# Changing a minibinder against a phage esterase domain

The target is an SGNH hydrolase-type esterase domain-containing protein from an uncultured Caudovirales phage.

Target sequence: MIDCMIIGDSIAVGTHAFRPECQLVGKGGINTWQFNNTFNVELLNARTVIISLGSNDHRYLKTNQELIRVRGRIHVDAKVYWILPAGNLKASEVDIETVQEMIRKLAKTMGDTVVEIKGLSPDGIHPSGAGYRQIVRDTR

Starting minibinder, 71 residues: MDEEEDLADLFDGDGEDLEELIREFEDDIKYYARRAERSDDPEQYEENRTLFRRRMRILMILLRAARRGQQ

Predicted structure:
Amino acid sequence: MIDCMIIGDSIAVGTHAFRPECQLVGKGGINTWQFNNTFNVELLNARTVIISLGSNDHRYLKTNQELIRVRGRIHVDAKVYWILPAGNLKASEVDIETVQEMIRKLAKTMGDTVVEIKGLSPDGIHPSGAGYRQIVRDTR
Amino acid sequence: MDEEEDLADLFDGDGEDLEELIREFEDDIKYYARRAERSDDPEQYEENRTLFRRRMRILMILLRAARRGQQ
């Protein structure tokens, strides 16, 4: 079991750049279903797990099921941080508020921590450099 | 209450989605339980037991949510 792992989409990739001692499992641009199907053989076996998923989950994706599947691959005693997807995306295919609610409910149920992005880049989705540093501070 | 009620809300009354997930977790639990029973060394045993525990906790929550939906 390793000390920390960062999993998920482009925000996970970016967070890993600011915290390279953690192992990265993920890929830019993926949604939660893609994560579960692309990295289905990866062991998510870490004492701390930092998760960024949901920003690319279009509304007809069963995100609630996919998030529960992700959490089921993580040690019950792990310290888990969920990076909450940011912004109100213009894309009609992503209902970010619904995804945020799913993450908050799952995190509450599992005793996990939700981390909000406090600094955003101009696209309103990805953290700024200051935002990534804040995420690293809030997930130690 | 708490964890069970929150997760039940995630399925918004779609019992088929919840039952599908329950079956998946039940199958996983059986698989890891069998692998733990067949393990030849302590490290393999503990790995499979850990995978079993991860799935079991969530399964119990899902089963309680399903019971409330059927009531």

Every structure and binding outcome here comes from prediction, and none has been measured.

## Design 1: E24Q

Glu24, in binder helix 2, lies against the target's Arg69 and forms a salt bridge with it. What is the predicted net effect on binding when the starting design is altered to give the E24Q variant?

Result: A net loss in predicted binding. The variant cannot be placed reliably on the target. Glutamine has glutamate's size without its charge, so the attraction to Arg69 probably matters. The starting design remains the parent, the best design so far, to which each new change is made.

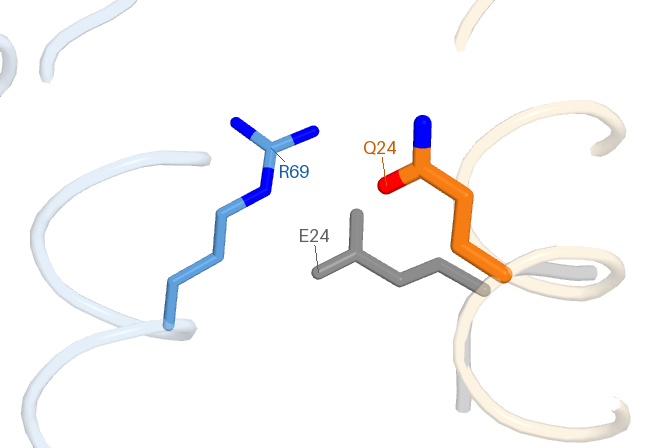
E24Q laid onto the parent's pose near target Arg69, with the old side chain gray, the new one orange and the target's residues blue. Here and below, any dashes link polar atoms that lie close in one sampled model; the text follows the consensus of the predictions, so the two can differ.

## Design 2: F11I and L21F

Phe11 in binder helix 1 touches target Ile68, while Leu21 in helix 2 touches target Ile68 and Arg69. If F11I and L21F go into the binder, is the modelled complex more or less stable?

Result: Less stable in the prediction, with no dependable binding arrangement. Both positions stay hydrophobic, which suggests that shape matters around Ile68, though neither change can be blamed alone. Both are dropped.

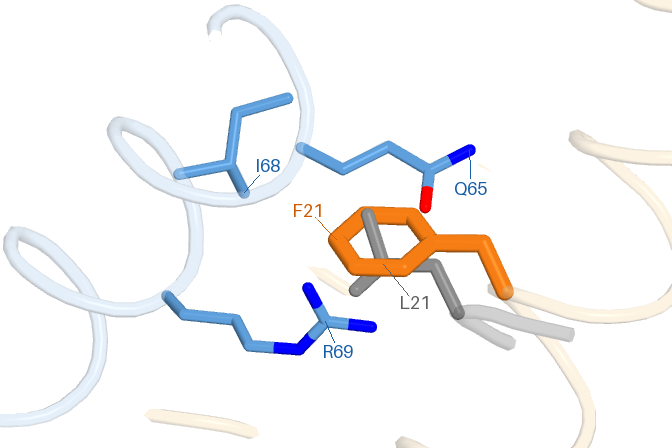
L21F with target Gln65, Ile68 and Arg69.

## Design 3: R54H

Arg54, in binder helix 3, hydrogen bonds to the target at Asn45 and the Arg73 backbone, and rests against target Arg73, Ile74 and His75. Is R54H expected to disrupt binding?

Result: No, it greatly enhances predicted binding. His54 gives up those hydrogen bonds and settles against target Ile74 and Val76. Elsewhere, binder Phe11 reaches target Asn64, and target Glu42 gains packing from binder Tyr32 and a salt bridge from binder Arg35. A largely neutral ring may fit beside target Arg73 better than a long positive chain does, letting the whole binder seat better. This design becomes the parent.

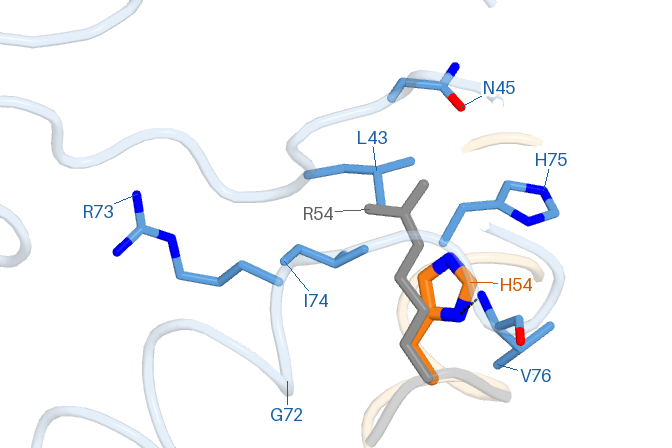
R54H with target Leu43, Asn45 and the stretch from Gly72 to Val76.

## Design 4: D6F

Asp6, in binder helix 1, makes a salt bridge with target Lys108. What net effect on binding is computed for the D6F variant?

Result: Essentially no net effect is predicted. Phe6 leans on Lys108, binder Leu10 gains target Leu106, and binder Ile61 loses target Thr109. Packing along the lysine's hydrocarbon stem may make up for the missing charge pair. The parent keeps Asp6.

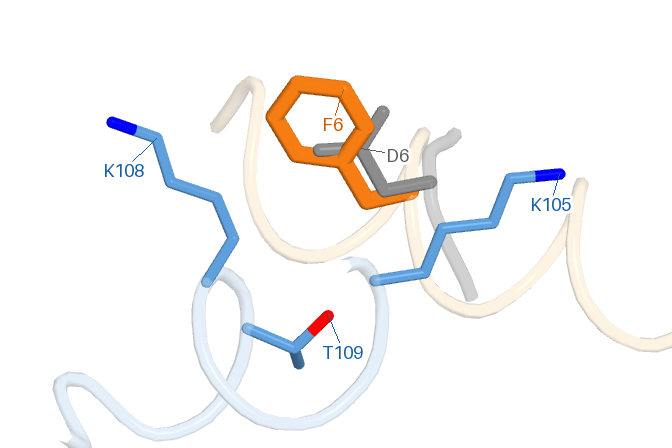
D6F with target Lys105, Lys108 and Thr109.

## Design 5: E24Y

The parent's Glu24 pairs its negative charge with target Arg69. With E24Y in the binder, is the predicted complex more or less stable?

Result: Much less stable in the model, and the binder's placement is too uncertain to assign contacts. Tyrosine, like glutamine, can hydrogen bond but is uncharged, so both results point to a need for the acid. The change is discarded.

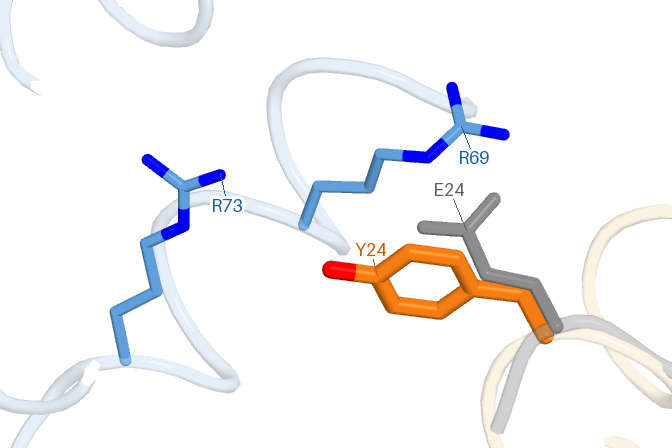
E24Y with target Arg69 and Arg73.

## Design 6: E3S and H54W

Glu3, early in binder helix 1, touches target Thr109 and makes a backbone hydrogen bond to it. Binder His54 lies against target Ile74 and Val76. Would E3S with H54W disrupt modelled binding?

Result: No, predicted binding looks undisturbed. Ser3 keeps the same contacts with Thr109. Trp54 hydrogen bonds to the target backbone at Arg71 and Ile74 and lies against Arg71, Gly72 and Val76. The site seems to accept a larger ring, although the two changes could be offsetting each other. Neither is kept.

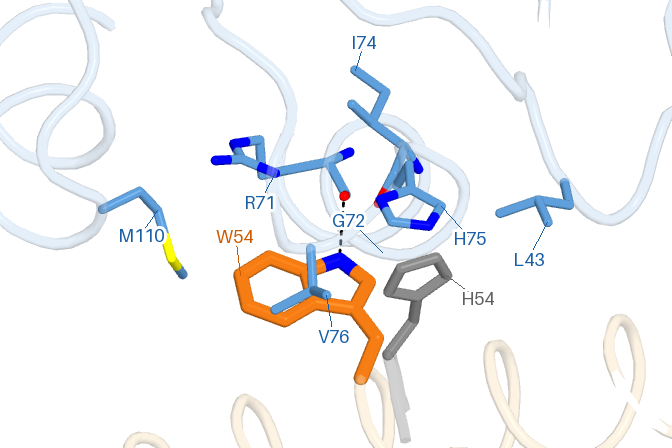
H54W with target residues including Arg71, Gly72, Ile74 and Val76.

## Design 7: R55N

Arg55, in binder helix 3, hydrogen bonds to the backbone of target Gly72. What is the expected net effect on binding when the parent takes R55N?

Result: A large net loss in predicted binding. Asn55 still bonds to Gly72, but the binder loses Asp9's salt bridge to target Lys105, Asp17's packing on target Gln65 and Leu51's on target Leu43. The shorter, neutral side chain may keep its bond only by shifting the binder. Arg55 stays.

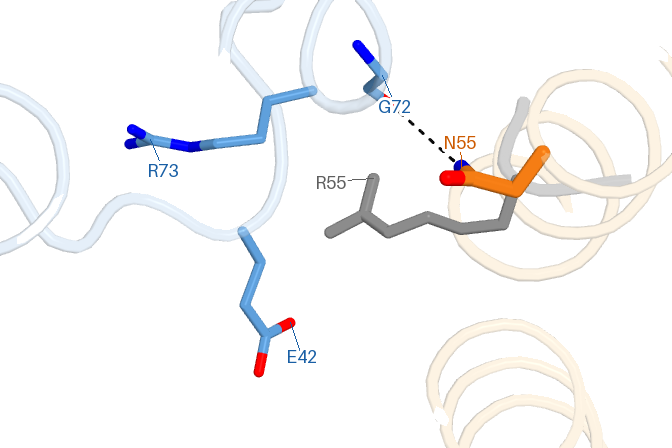
R55N with target Glu42, Gly72 and Arg73.

## Design 8: L7E and L51P

Leu7 in binder helix 1 rests on target Thr109, and Leu51 in binder helix 3 rests on target Glu42 and Leu43. If L7E and L51P go in together, is the computed complex more or less stable?

Result: Much less stable, as computed. Glu7 only grazes Thr109, and Pro51 has no lasting contact with the target. On the binder, Leu10 moves from target Met102 and Lys105 to Ile68 and Leu106, Asp9 loses its salt bridge, and Asp12 gains a backbone hydrogen bond to target Asn64. Proline tends to break helices, and glutamate puts charge where a nonpolar group sat, so either could be responsible. Both are dropped.

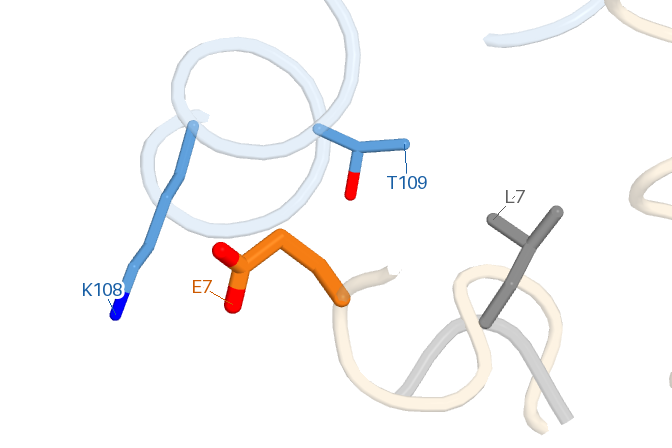
L7E with target Lys108 and Thr109, the parent laid onto the new pose.

## Design 9: R55E

This change reverses the charge of binder Arg55, which bonds to the target's Gly72 backbone. Is R55E predicted to disrupt binding?

Result: Yes, predicted binding is severely disrupted, and no trustworthy arrangement emerges. Glutamate cannot donate a hydrogen bond to a backbone carbonyl, and it may repel the nearby target Glu42. The parent is unchanged.

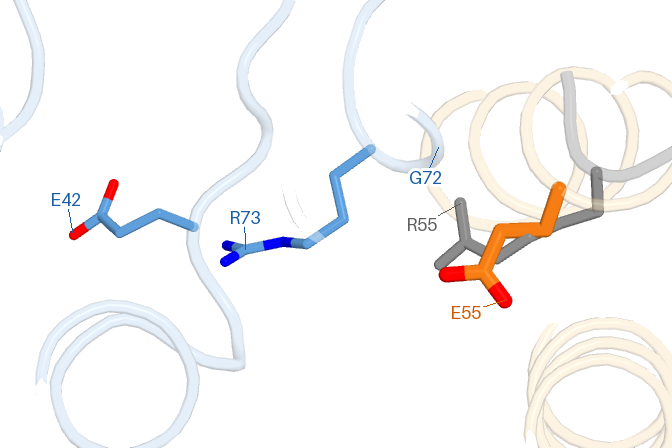
R55E with target Glu42, Gly72 and Arg73.

## Design 10: D9W

Asp9, in binder helix 1, touches target Lys105 and forms a salt bridge with it. What is the net effect on modelled binding of making the D9W variant?

Result: A net loss is predicted. Trp9 still touches Lys105 but cannot pair with its charge. A bulky ring probably suits this lysine less well than a small polar partner does. Asp9 is retained.

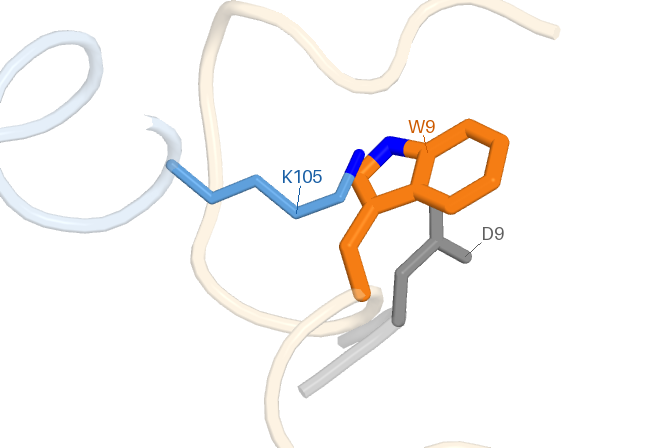
D9W with target Lys105.

## Design 11: I58M

Ile58, in binder helix 3, sits against target Met110. If I58M goes into the binder, is the complex expected to be more or less stable?

Result: More stable, by prediction. Met58 keeps the Met110 contact, binder His54 gains a hydrogen bond to target His75, and binder Arg57 gains a salt bridge to target Asp77. In exchange, the binder loses Asp9's salt bridge, Phe25's contact with target Ile68 and His54's with target Val76. Flexible, unbranched methionine may let helix 3 settle better against the target loop carrying His75 and Asp77. The parent now carries R54H and I58M.

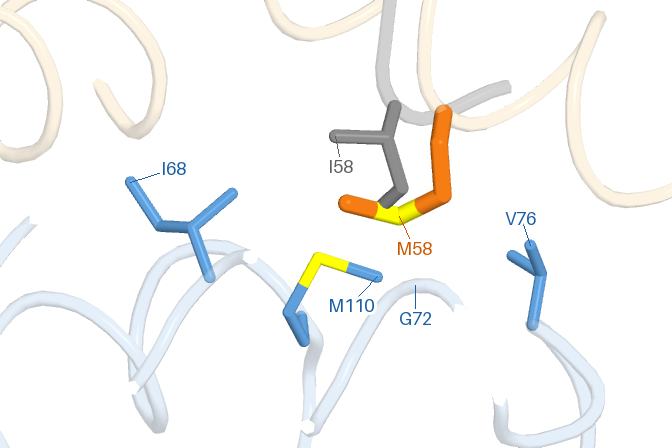
I58M with target Ile68, Gly72, Val76 and Met110.

## Design 12: R57S

Arg57, in binder helix 3, lies along target Val76 and pairs with target Asp77. Would R57S disrupt computed binding?

Result: Yes, binding is predicted to suffer. Ser57 touches Val76, but the salt bridge is gone. Binder Glu20 also loses its bonds to target Gln65 and Arg69, and binder Phe11 leaves target Asn64. New packing by binder Phe25 on target Arg69, and by binder Thr50 and His54 on target Asn45, apparently does not compensate. Arginine's reach and charge seem useful here, and it stays.

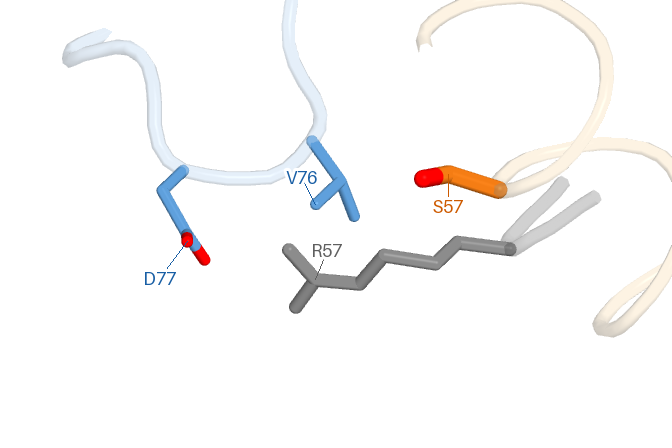
R57S with target Val76 and Asp77.

## Design 13: F11W and R55Y

Binder Phe11 touches target Asn64 and Ile68, and binder Arg55 now bonds to the target backbone at Glu42 as well as Gly72. What net effect on binding is expected from F11W with R55Y?

Result: A large net loss in predicted binding, with no reliable placement. The earlier losses at position 55 make R55Y a plausible cause, but the larger ring at position 11 may also contribute. Neither change is carried forward.

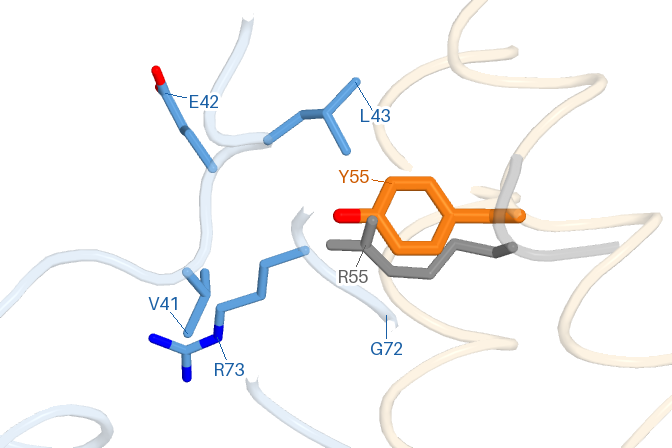
R55Y with target Val41, Glu42, Leu43, Gly72 and Arg73.

## Design 14: E3P and D9S

Binder Glu3 meets target Thr109 through packing and a backbone hydrogen bond. Binder Asp9 touches target Lys105, now without a salt bridge. With E3P and D9S, is the modelled complex more or less stable?

Result: More stable in the model. Pro3 preserves the Thr109 contacts, and Ser9 hydrogen bonds to Lys105. Proline is often comfortable in a helix's first turn and may steady it, while serine offers the lysine a small polar partner. The gain cannot be assigned to either alone, and both join the parent.

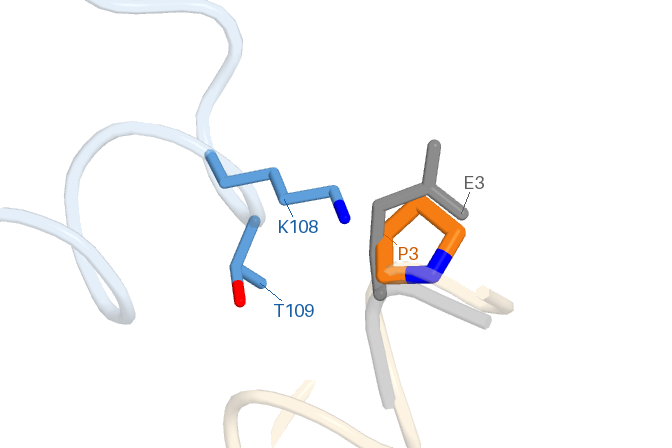
E3P with target Lys108 and Thr109.

## Design 15: T50V and R55K

Thr50, in binder helix 3, only brushes target Leu43 and His75. Binder Arg55 bonds to the target backbone at Glu42 and Gly72. Are T50V and R55K together expected to disrupt binding?

Result: Yes, predicted binding is weakened. Val50 stays peripheral, and Lys55 keeps the Gly72 bond but loses the one to Glu42, while binder Glu24 gains packing on target Arg69. Lysine may be unable to span backbone sites as arginine's broad guanidinium group does, though T50V could share the blame. Both are dropped.

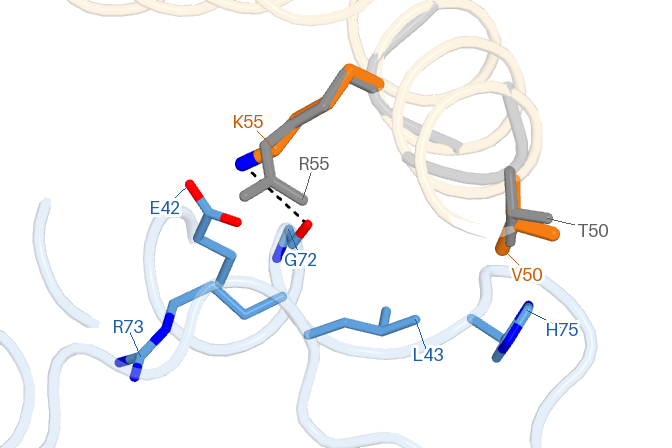
R55K and T50V with target Glu42, Leu43, Gly72, Arg73 and His75.

## Design 16: D17N and L62F

Asp17, in binder helix 2, sits against target Lys62 and Gln65, with a salt bridge to the former and a backbone hydrogen bond to the latter. Leu62, in binder helix 3, scarcely reaches target Ile68. What is the computed net effect on binding of D17N with L62F?

Result: A large net loss is predicted. Asn17 almost loses touch with Lys62 and Gln65, while Phe62 presses on Ile68. Binder His54 trades its bond to target His75 for contacts with target Leu43 and Gly72, and packing shifts at binder Leu10, Phe11 and Leu21. Losing the charge may release helix 2, or the new ring may wedge the surfaces apart. The parent stands.

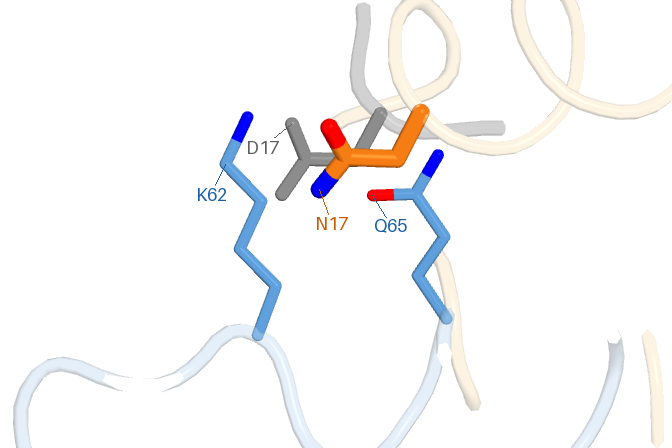
D17N with target Lys62 and Gln65.

## Design 17: L10A

Leu10, in binder helix 1, nestles against target Met102 and Lys105 and makes a backbone hydrogen bond to target Asn64. If L10A goes in, is the predicted complex more or less stable?

Result: Much less stable, by prediction. Ala10 keeps the backbone bond but loses the packing, and binder Leu7 picks up target Leu106. A methyl group probably leaves this nonpolar patch underfilled. Leu10 stays.

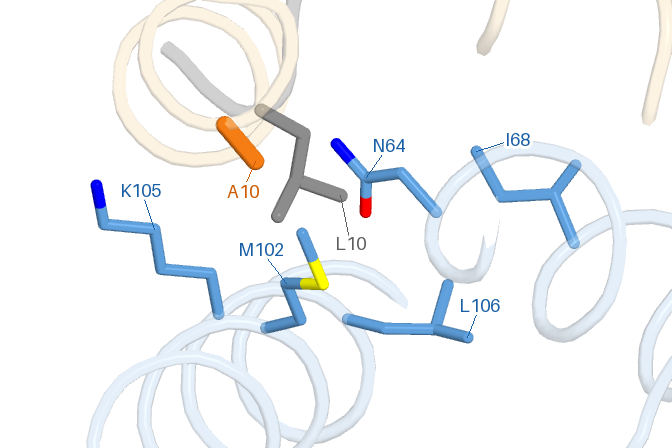
L10A with target Asn64, Ile68, Met102, Lys105 and Leu106.

## Design 18: L10Y

The same binder leucine, lying on target Met102 and Lys105, now gives way to a larger aromatic residue. Would L10Y disrupt modelled binding?

Result: Yes, predicted binding is severely disrupted. Tyr10 keeps leucine's contacts and adds packing on target Asn64 and Ile68, but binder Tyr32 and Arg55 lose their hydrogen bonds to target Glu42. The extra bulk may tilt the binder, so that a local gain in contact costs more elsewhere. The change is discarded.

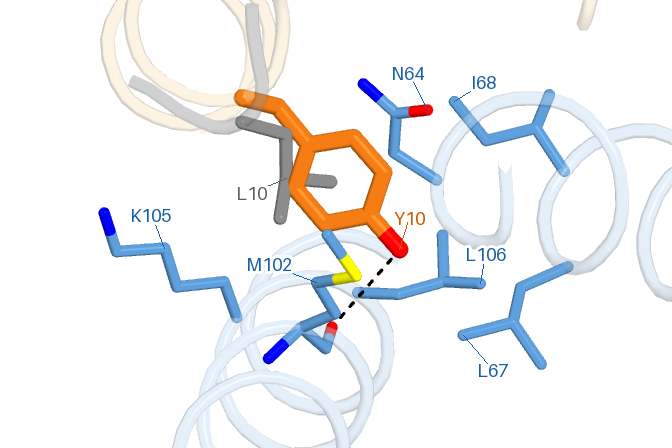
L10Y with target Asn64, Leu67, Ile68, Met102, Lys105 and Leu106.

## Design 19: I29V

Ile29, in binder helix 2, makes no consistent contact with the target. What is the predicted net effect on binding of the I29V variant?

Result: No appreciable net effect is predicted. Val29 also stays clear of the target, and trimming a single carbon probably leaves the fold intact. The parent keeps Ile29.

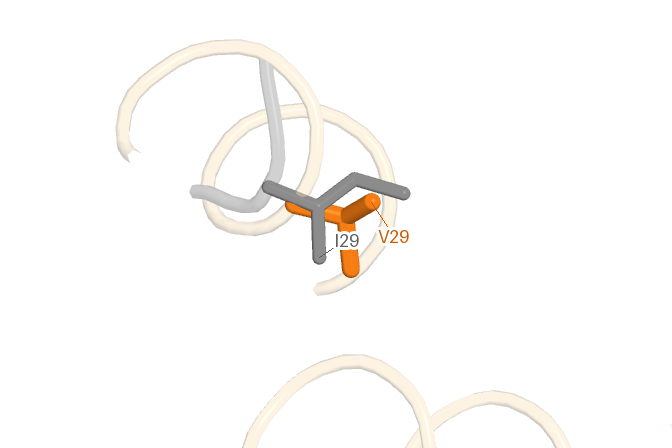
I29V, with no target residue near enough to draw.

## The best design

The best is Design 14, which carries E3P, D9S, R54H and I58M. It is predicted to bind far better than the starting design, and its interface is modelled with confidence.

Final sequence: MDPEEDLASLFDGDGEDLEELIREFEDDIKYYARRAERSDDPEQYEENRTLFRHRMRMLMILLRAARRGQQ

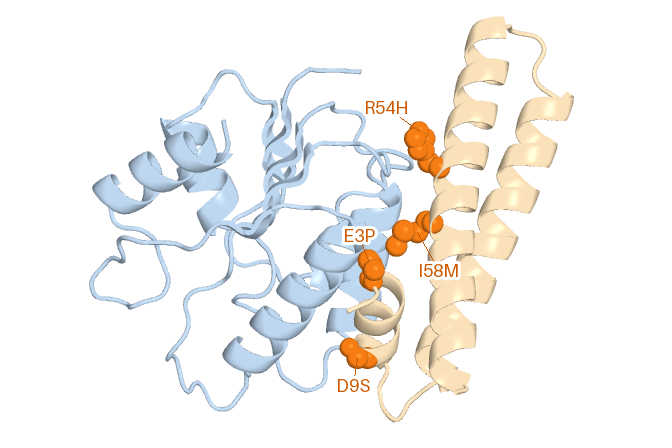
The whole final complex, with the target pale blue, the binder pale orange and the side chains that differ from the start as orange spheres.

## What this target wants from a binder

In binder helix 1, the predictions favor a medium-sized hydrophobic residue, Leu10, against target Met102 and Lys105. Alanine and tyrosine both fare far worse. Pro3 and Ser9 are favored as a pair, tryptophan at position 9 is disfavored, and position 6 tolerates aspartate or phenylalanine.

In helix 2, they favor acids facing the target's positive charges: Glu24 opposite target Arg69 and, less certainly, Asp17 opposite target Lys62. The binder's hydrophobic Leu7, Phe11 and Leu21, gathered around target Ile68, also look worth keeping, although the evidence comes only from paired changes.

In helix 3, they favor a ring over arginine at position 54, beside the target's His75 loop, and flexible Met58 against target Met110. They also favor Arg57 for target Asp77 and, especially, Arg55 for the target backbone at Glu42 and Gly72. Every design that replaces Arg55 does worse.

The predictions argue against neutralizing Glu24, resizing Leu10 or replacing either of those arginines. More tentatively, they also argue against charge at position 7 and proline within helix 3.